Mutating a minibinder against a Wzt C-terminal domain-containing protein

Our target is a Wzt C-terminal domain-containing protein from a Candidatus Aminicenantes bacterium: MEQISTPMVNAMLVCDSVIDEAITNKKSLMGIFENINVTEFPYVHHSLCVYVKLTQIGGKHYFRLELIDLQNGTINAKIETPEALTIDESKDTLEFVYTLKNLRFKHAGDYEFRILVDQNLVYKKSFGVQKQPRGK

We start from this 66-residue minibinder: MRVDVSEETLEKADQLVIVEIKSSSGNITIDIYIFTEQGVVIYRVSRDGGEPYYEASNEKVYDLLQ

Here is the predicted structure of the unmutated complex.
Amino acid sequence: MEQISTPMVNAMLVCDSVIDEAITNKKSLMGIFENINVTEFPYVHHSLCVYVKLTQIGGKHYFRLELIDLQNGTINAKIETPEALTIDESKDTLEFVYTLKNLRFKHAGDYEFRILVDQNLVYKKSFGVQKQPRGK
Amino acid sequence: MRVDVSEETLEKADQLVIVEIKSSSGNITIDIYIFTEQGVVIYRVSRDGGEPYYEASNEKVYDLLQ
């Protein structure tokens, strides 16, 4: 059931990078992926991006991104705005680009990014970290 | 973009997260989260330079830093 005051997720994607084109103010999402292939653990992933587009988000809100290890349910990352952000128009769209550097993975498995508004889960996007044989 | 983060803070960073929030009306906020063993420091990108926007102890997300 959709509520007018409830945030709507127009997009949530995990990718290698997000590029802003200065002249047009358009974003390009580069390297959208569902899996990371790793030869050994622990693994440090140099950089990835999470793109989120929300609508129906007027007023004062806290935003949190969580990365969940679905194998054991632990929160591997939590990025929350330290103060509420005030959004002037309820009809505005918001675009979030989270760039995560040196993200550590202790083991293969399924992982999930979650976006929360005022502590309420709004959407989630999973991806896999898969171990591949060395020497291929 | 211009970021006012001390070189000492950057050298101690274990992990870095950049959060850009842009509205359709054109407002842009860019925050840089710097995670260390001592906690998290958040810098907001400023046109006139500035101090850390927010400092707090890490929320004990050890799996993130471990």

All the structures here are computer models, and every effect on binding is a prediction from scoring them, with nothing measured.

The site centres on the target strand from Leu94 to Leu103. The binder's first strand lies alongside it, paired through backbone hydrogen bonds. Binder Val17, Val19 and Ile21 meet a hydrophobic surface of target Ile79, Phe96, Tyr98 and Leu100, while other binder strands cover the region around target Pro82. We compare each mutant with the current lead, the best design so far.

We begin with S24I+Y33S+R44E, which is predicted to impair binding severely. In the starting binder, Ser24 hydrogen-bonds to target Asp92, Tyr33 rests against target Ile79 and Glu80, and Arg44 only grazes the target. The mutant cannot be placed reliably. Losing a polar anchor and an aromatic ring could explain that, but we cannot separate the mutations.

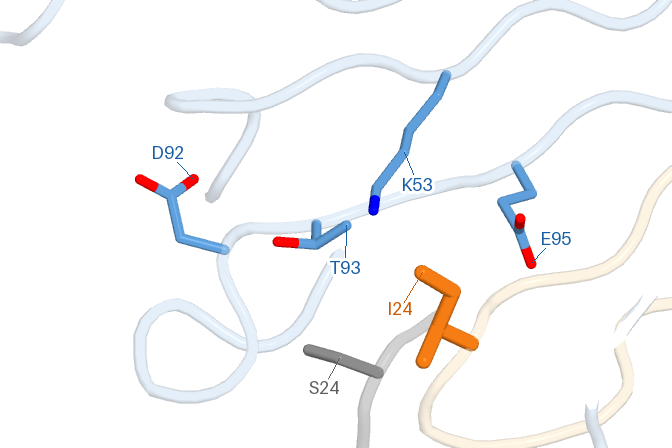
S24I near target Asp92 and Thr93, with the old side chain in gray, the new one in orange and target residues in blue. Each close-up shows one of several predicted models, with close polar atoms joined by dashes; only those that persist from model to model count as bonds in the text.

With I21L, predicted binding is essentially unchanged. Leucine keeps isoleucine's contact with target Phe96 and also reaches Leu94. This spot seems to accept either isomer, and the current lead keeps Ile21.

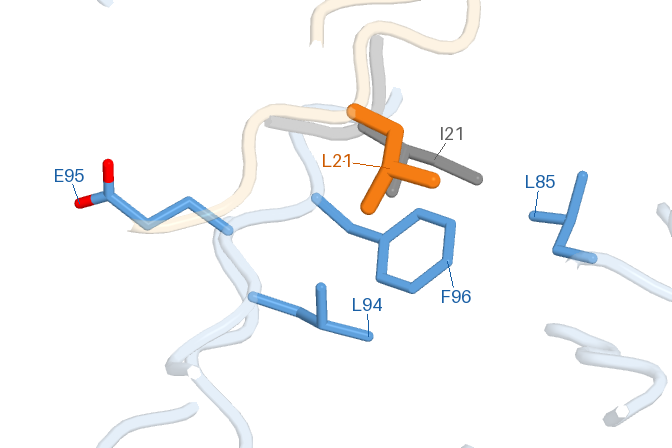
I21L among target Leu85, Leu94 and Phe96.

Q15L+E20D is expected to enhance affinity. Binder Gln15 hydrogen-bonds to the backbone of target Asn102, whereas leucine settles against Leu103, plausibly extending the hydrophobic interface. Binder Asp20 keeps the backbone pairing with target Val97 and remains near the target's own Asp20, which now forms a salt bridge with binder Lys22. Either mutation could be responsible, and both go forward.

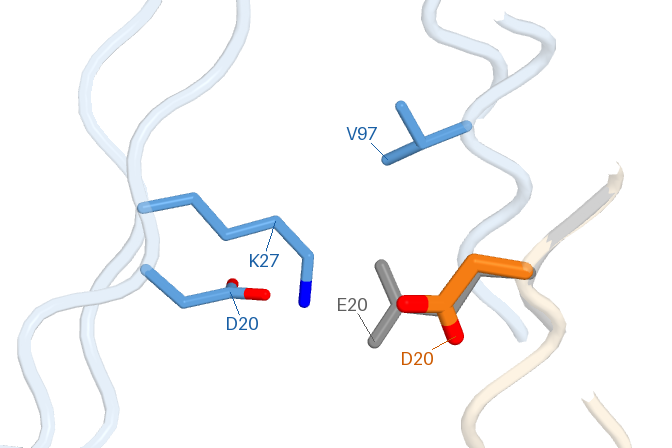
Binder mutation E20D beside target Asp20, Lys27 and Val97.

With E8K+V41T+E55M, the modelled interaction gets stronger, and this becomes the current lead. Binder positions 8 and 41 make no lasting target contact before or after. On the fourth strand, however, an unengaged glutamate gives way to a methionine lying against target Pro82 and Glu83. A neutral, flexible chain should suit a proline ring with an acidic neighbour, although the binder also shifts, so Met55 is only a candidate explanation.

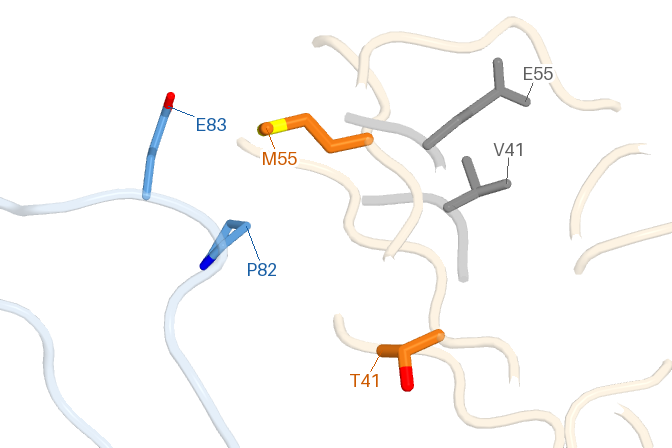
E55M and V41T with target Pro82 and Glu83, the old binder overlaid on the new pose.

D20V+S23N+I30L+Y53N scores below the current lead. Binder Val20 preserves the backbone pairing, and position 23 stays at the fringe of the interface. But Leu30 loses isoleucine's contact with target Pro82, and Asn53 loses tyrosine's hydrogen bond to target Glu83. The binder moves, perhaps because its hold on that loop has changed.

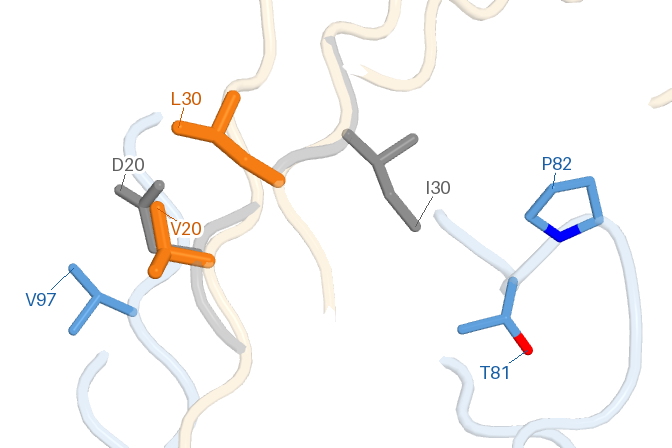
D20V and I30L with target Thr81, Pro82 and Val97.

G39D, on the third strand, is predicted to improve binding, and we keep it. Neither glycine nor aspartate makes a steady target contact here. Elsewhere, binder Arg2 gains a salt bridge to target Glu83 and binder Ser24 gains hydrogen bonds to target Asp92, while some hydrophobic contacts lapse. The effect appears indirect, and the contacts do not reveal how it arises.

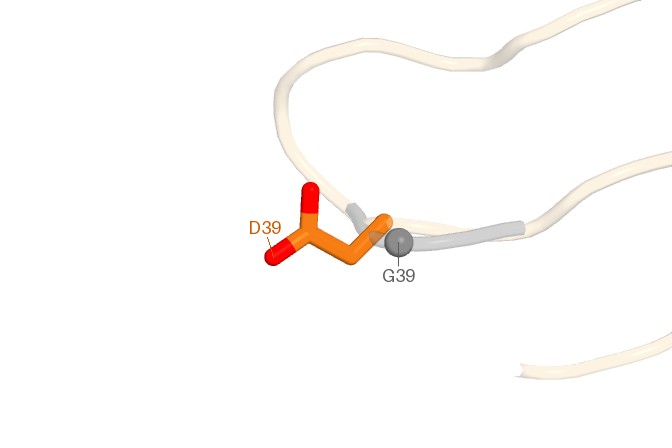
G39D, the old binder overlaid on the new pose, with no target residue near enough to draw.

D20F+I30L+Y53V+Y62G is expected to reduce affinity sharply. The backbone pairing at binder position 20 survives, but positions 30 and 53 again let go of the target's Pro82 loop. Glycine also removes Tyr62, a helix residue that in the current lead leans on target Ala77, Lys101 and Leu103. Glycine tends to destabilize helices too, which may add to the damage.

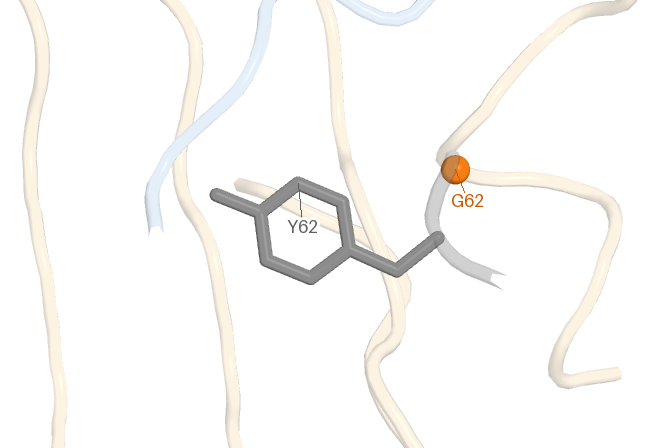
Y62G, the old binder overlaid on the new pose, with no target residue in drawing range.

K22R+I32T+E37K+G49D scores above the current lead and replaces it. Binder Lys22 hydrogen-bonds to target Asn25. Arginine reaches that residue's backbone and adds salt bridges to target Asp20 and Glu95, despite the nearby positive Lys27. Its broad guanidinium group seems well suited to spanning these acids. Binder Thr32 sits against target Ile79, which isoleucine only brushed, while loop positions 37 and 49 stay out of contact. The gain belongs to the whole set.

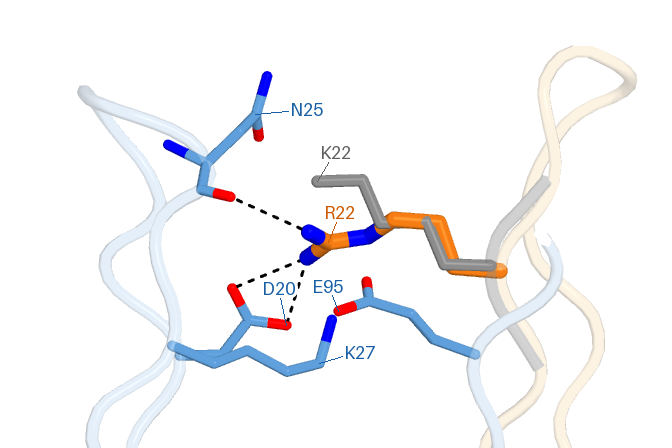
K22R among target Asp20, Asn25, Lys27 and Glu95.

For L15Q+V17I+I18Y+V19Y, the modelled interaction gets much weaker. The tyrosines find new contacts, but binder position 15 loses target Leu103, position 17 loses Tyr98, and position 19 trades Phe96 for Ile79 and Thr81. The backbone bond from binder Leu16 to target Lys101 also goes. Added bulk may be disturbing the fit between the strands.

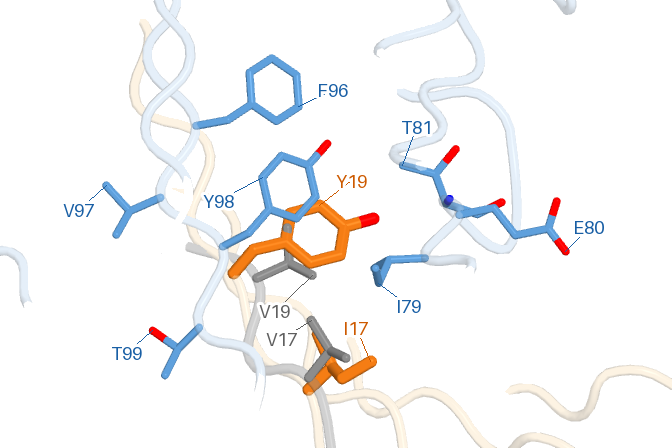
V19Y and V17I with target Ile79, Thr81, Phe96 and Tyr98.

I18L+I30R scores far below the current lead. Binder Leu18 keeps the backbone bond to target Thr99, and Arg30 exchanges contact with target Pro82 for Leu85 and a salt bridge to Glu83. Meanwhile, binder Val17, Val19 and Arg22 lose target Tyr98, Phe96 and Glu95, respectively. A new salt bridge apparently cannot make up for a poorer fit along the first strand.

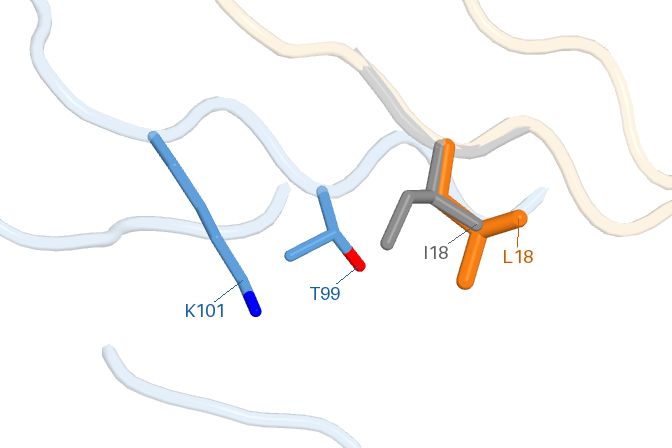
I18L beside target Thr99 and Lys101.

L15G+Y43F is predicted to impair binding. Binder Phe43 retains tyrosine's contact with target Pro82 and adds Glu80. Gly15, though, has no side chain to offer target Leu103, and the neighbouring backbone bond to Lys101 disappears. Fraying at this end of the strand is a reasonable guess.

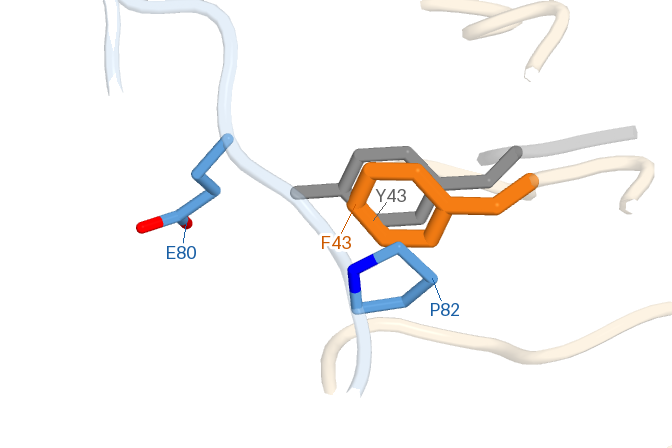
Y43F next to target Glu80 and Pro82.

With V19A+I28E, we expect reduced affinity. Binder Val19 touches target Phe96 and Tyr98, but the smaller alanine reaches only Tyr98. Position 28 skims target Leu85 either way. The cost could come from underfilling the aromatic patch, from placing a charge near leucine, or both.

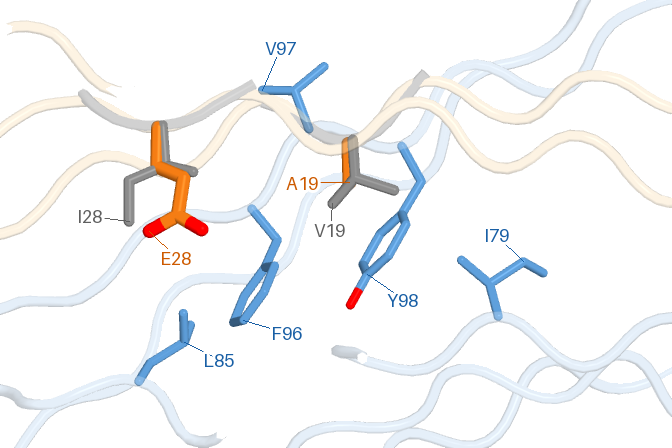
V19A and I28E with target Leu85, Phe96 and Tyr98.

I18T+D20F+I21F+S24A is expected to reduce affinity greatly. No dependable bound arrangement emerges, so we can reason only from the old contacts. Binder positions 18 and 20 pair with the target strand, and Ile21 fits against target Leu85 and Phe96, where phenylalanine might be crowded. Ala24 lacks the hydroxyl that serine offers target Asp92.

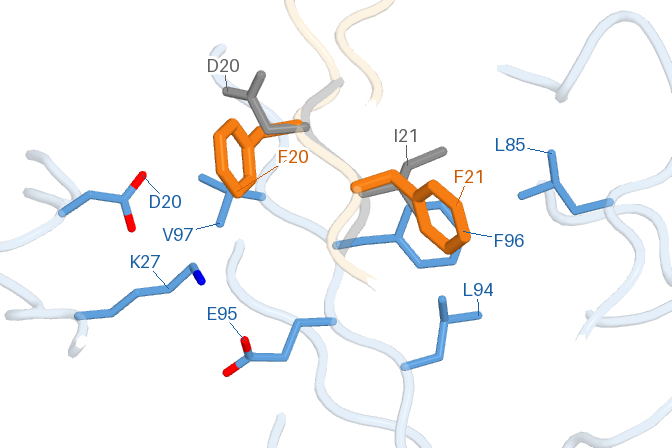
I21F and D20F with target Leu85, Phe96 and Val97.

L15V+V19T+I21V+I30V makes the modelled interaction much weaker. Binder Val15 no longer reaches target Leu103, and Thr32 loses target Ile79, yet positions 19, 21 and 30 keep their partners. The contacts explain so large a drop only in part. Shorter side chains and a hydroxyl against aromatic rings probably make for poorer hydrophobic burial.

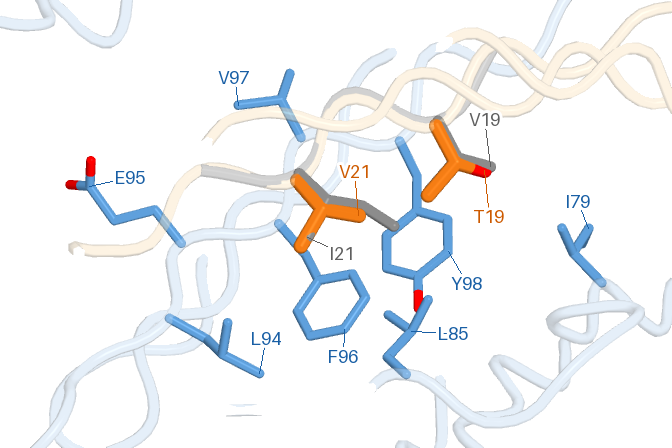
I21V and V19T among target Leu85, Leu94, Phe96 and Tyr98.

L16K+V17W+R22K scores about level with the current lead, which stays. Binder Trp17 gives up target Tyr98 but spreads across Ala77, Ile79, Leu100, Lys101 and Leu103. Against that, binder Lys16 loses the backbone pairing with target Lys101, and Lys22 lacks arginine's salt bridges. Gains and losses may cancel.

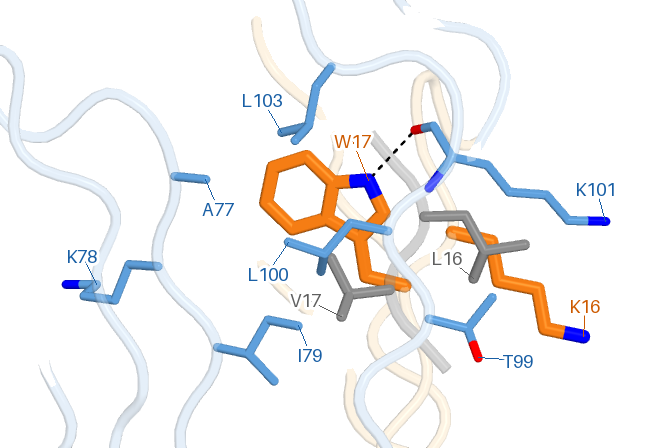
V17W and L16K with target Ala77, Ile79, Leu100, Lys101 and Leu103.

R22K+T32I+M55E, all returns to starting residues, is predicted to impair binding badly. Binder Lys22 bridges to target Asp20 but not Glu95, Ile32 leaves target Ile79, and Glu55 leaves target Pro82 and Glu83 as the binder shifts. Repulsion between those glutamates is plausible. The previous mutant tolerates R22K, which points toward the other mutations, unless its tryptophan masks a cost.

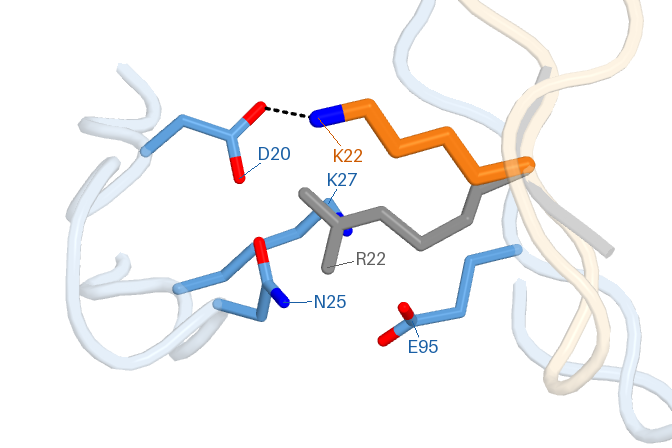
R22K near target Asp20, Asn25, Lys27 and Glu95.

T32W+V45M scores far below the current lead. There, binder Thr32 lies against target Ile79, and Val45 is only just within reach of Pro82. The mutant yields no trustworthy complex. Tryptophan may be too large for a place that has held threonine and isoleucine, though the methionine could contribute.

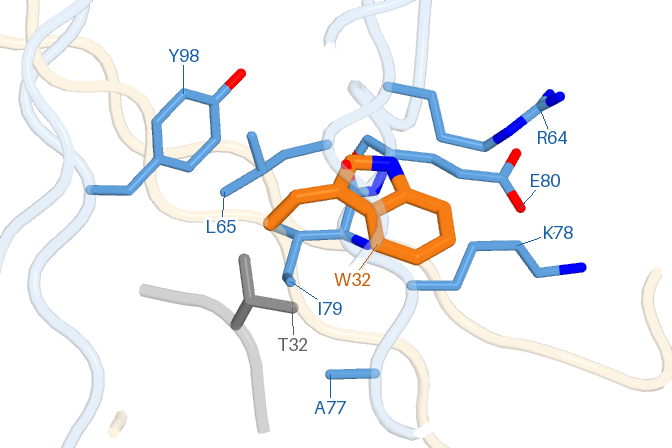
T32W near target Ala77, Ile79 and Tyr98, the mutant overlaid on the earlier design's pose.

The best design overall therefore carries E8K+Q15L+E20D+K22R+I32T+E37K+G39D+V41T+G49D+E55M. It scores far above the start, and its interface is predicted with confidence.

Here is its sequence: MRVDVSEKTLEKADLLVIVDIRSSSGNITIDTYIFTKQDVTIYRVSRDDGEPYYMASNEKVYDLLQ

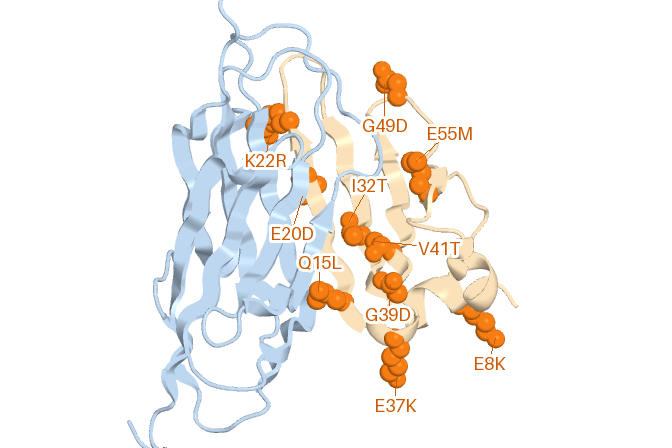
The whole final complex, with the target in pale blue, the binder in pale orange and side chains that differ from the start as orange spheres.

So what does this target want? The predictions favor a binder strand whose positions 16, 18, 20 and 22 pair with the backbone of target Lys101, Thr99, Val97 and Glu95. On the alternate positions they favor hydrophobic side chains: leucine at 15 for target Leu103, valine at 17 and 19 for the patch around Tyr98, and isoleucine or leucine at 21 for Phe96. Position 17 may also have room for tryptophan. Toward the strand's end the preference turns polar, with binder Arg22 spanning target Asp20 and Glu95, and binder Ser24 meeting target Asp92.

Beside that strand, the predictions favor covering target Pro82 with binder Ile30, Tyr43 and Met55, offering target Glu83 polar partners in binder Arg47 and Tyr53, and setting a compact threonine at 32 against target Ile79.

They disfavor mutants that trim the hydrophobic side chains, put large aromatics at 19, 21 or 32, or bring charges to 30 or 55. Most of these mutations were tested in groups, so the overall pattern is firmer than the verdict on any single residue.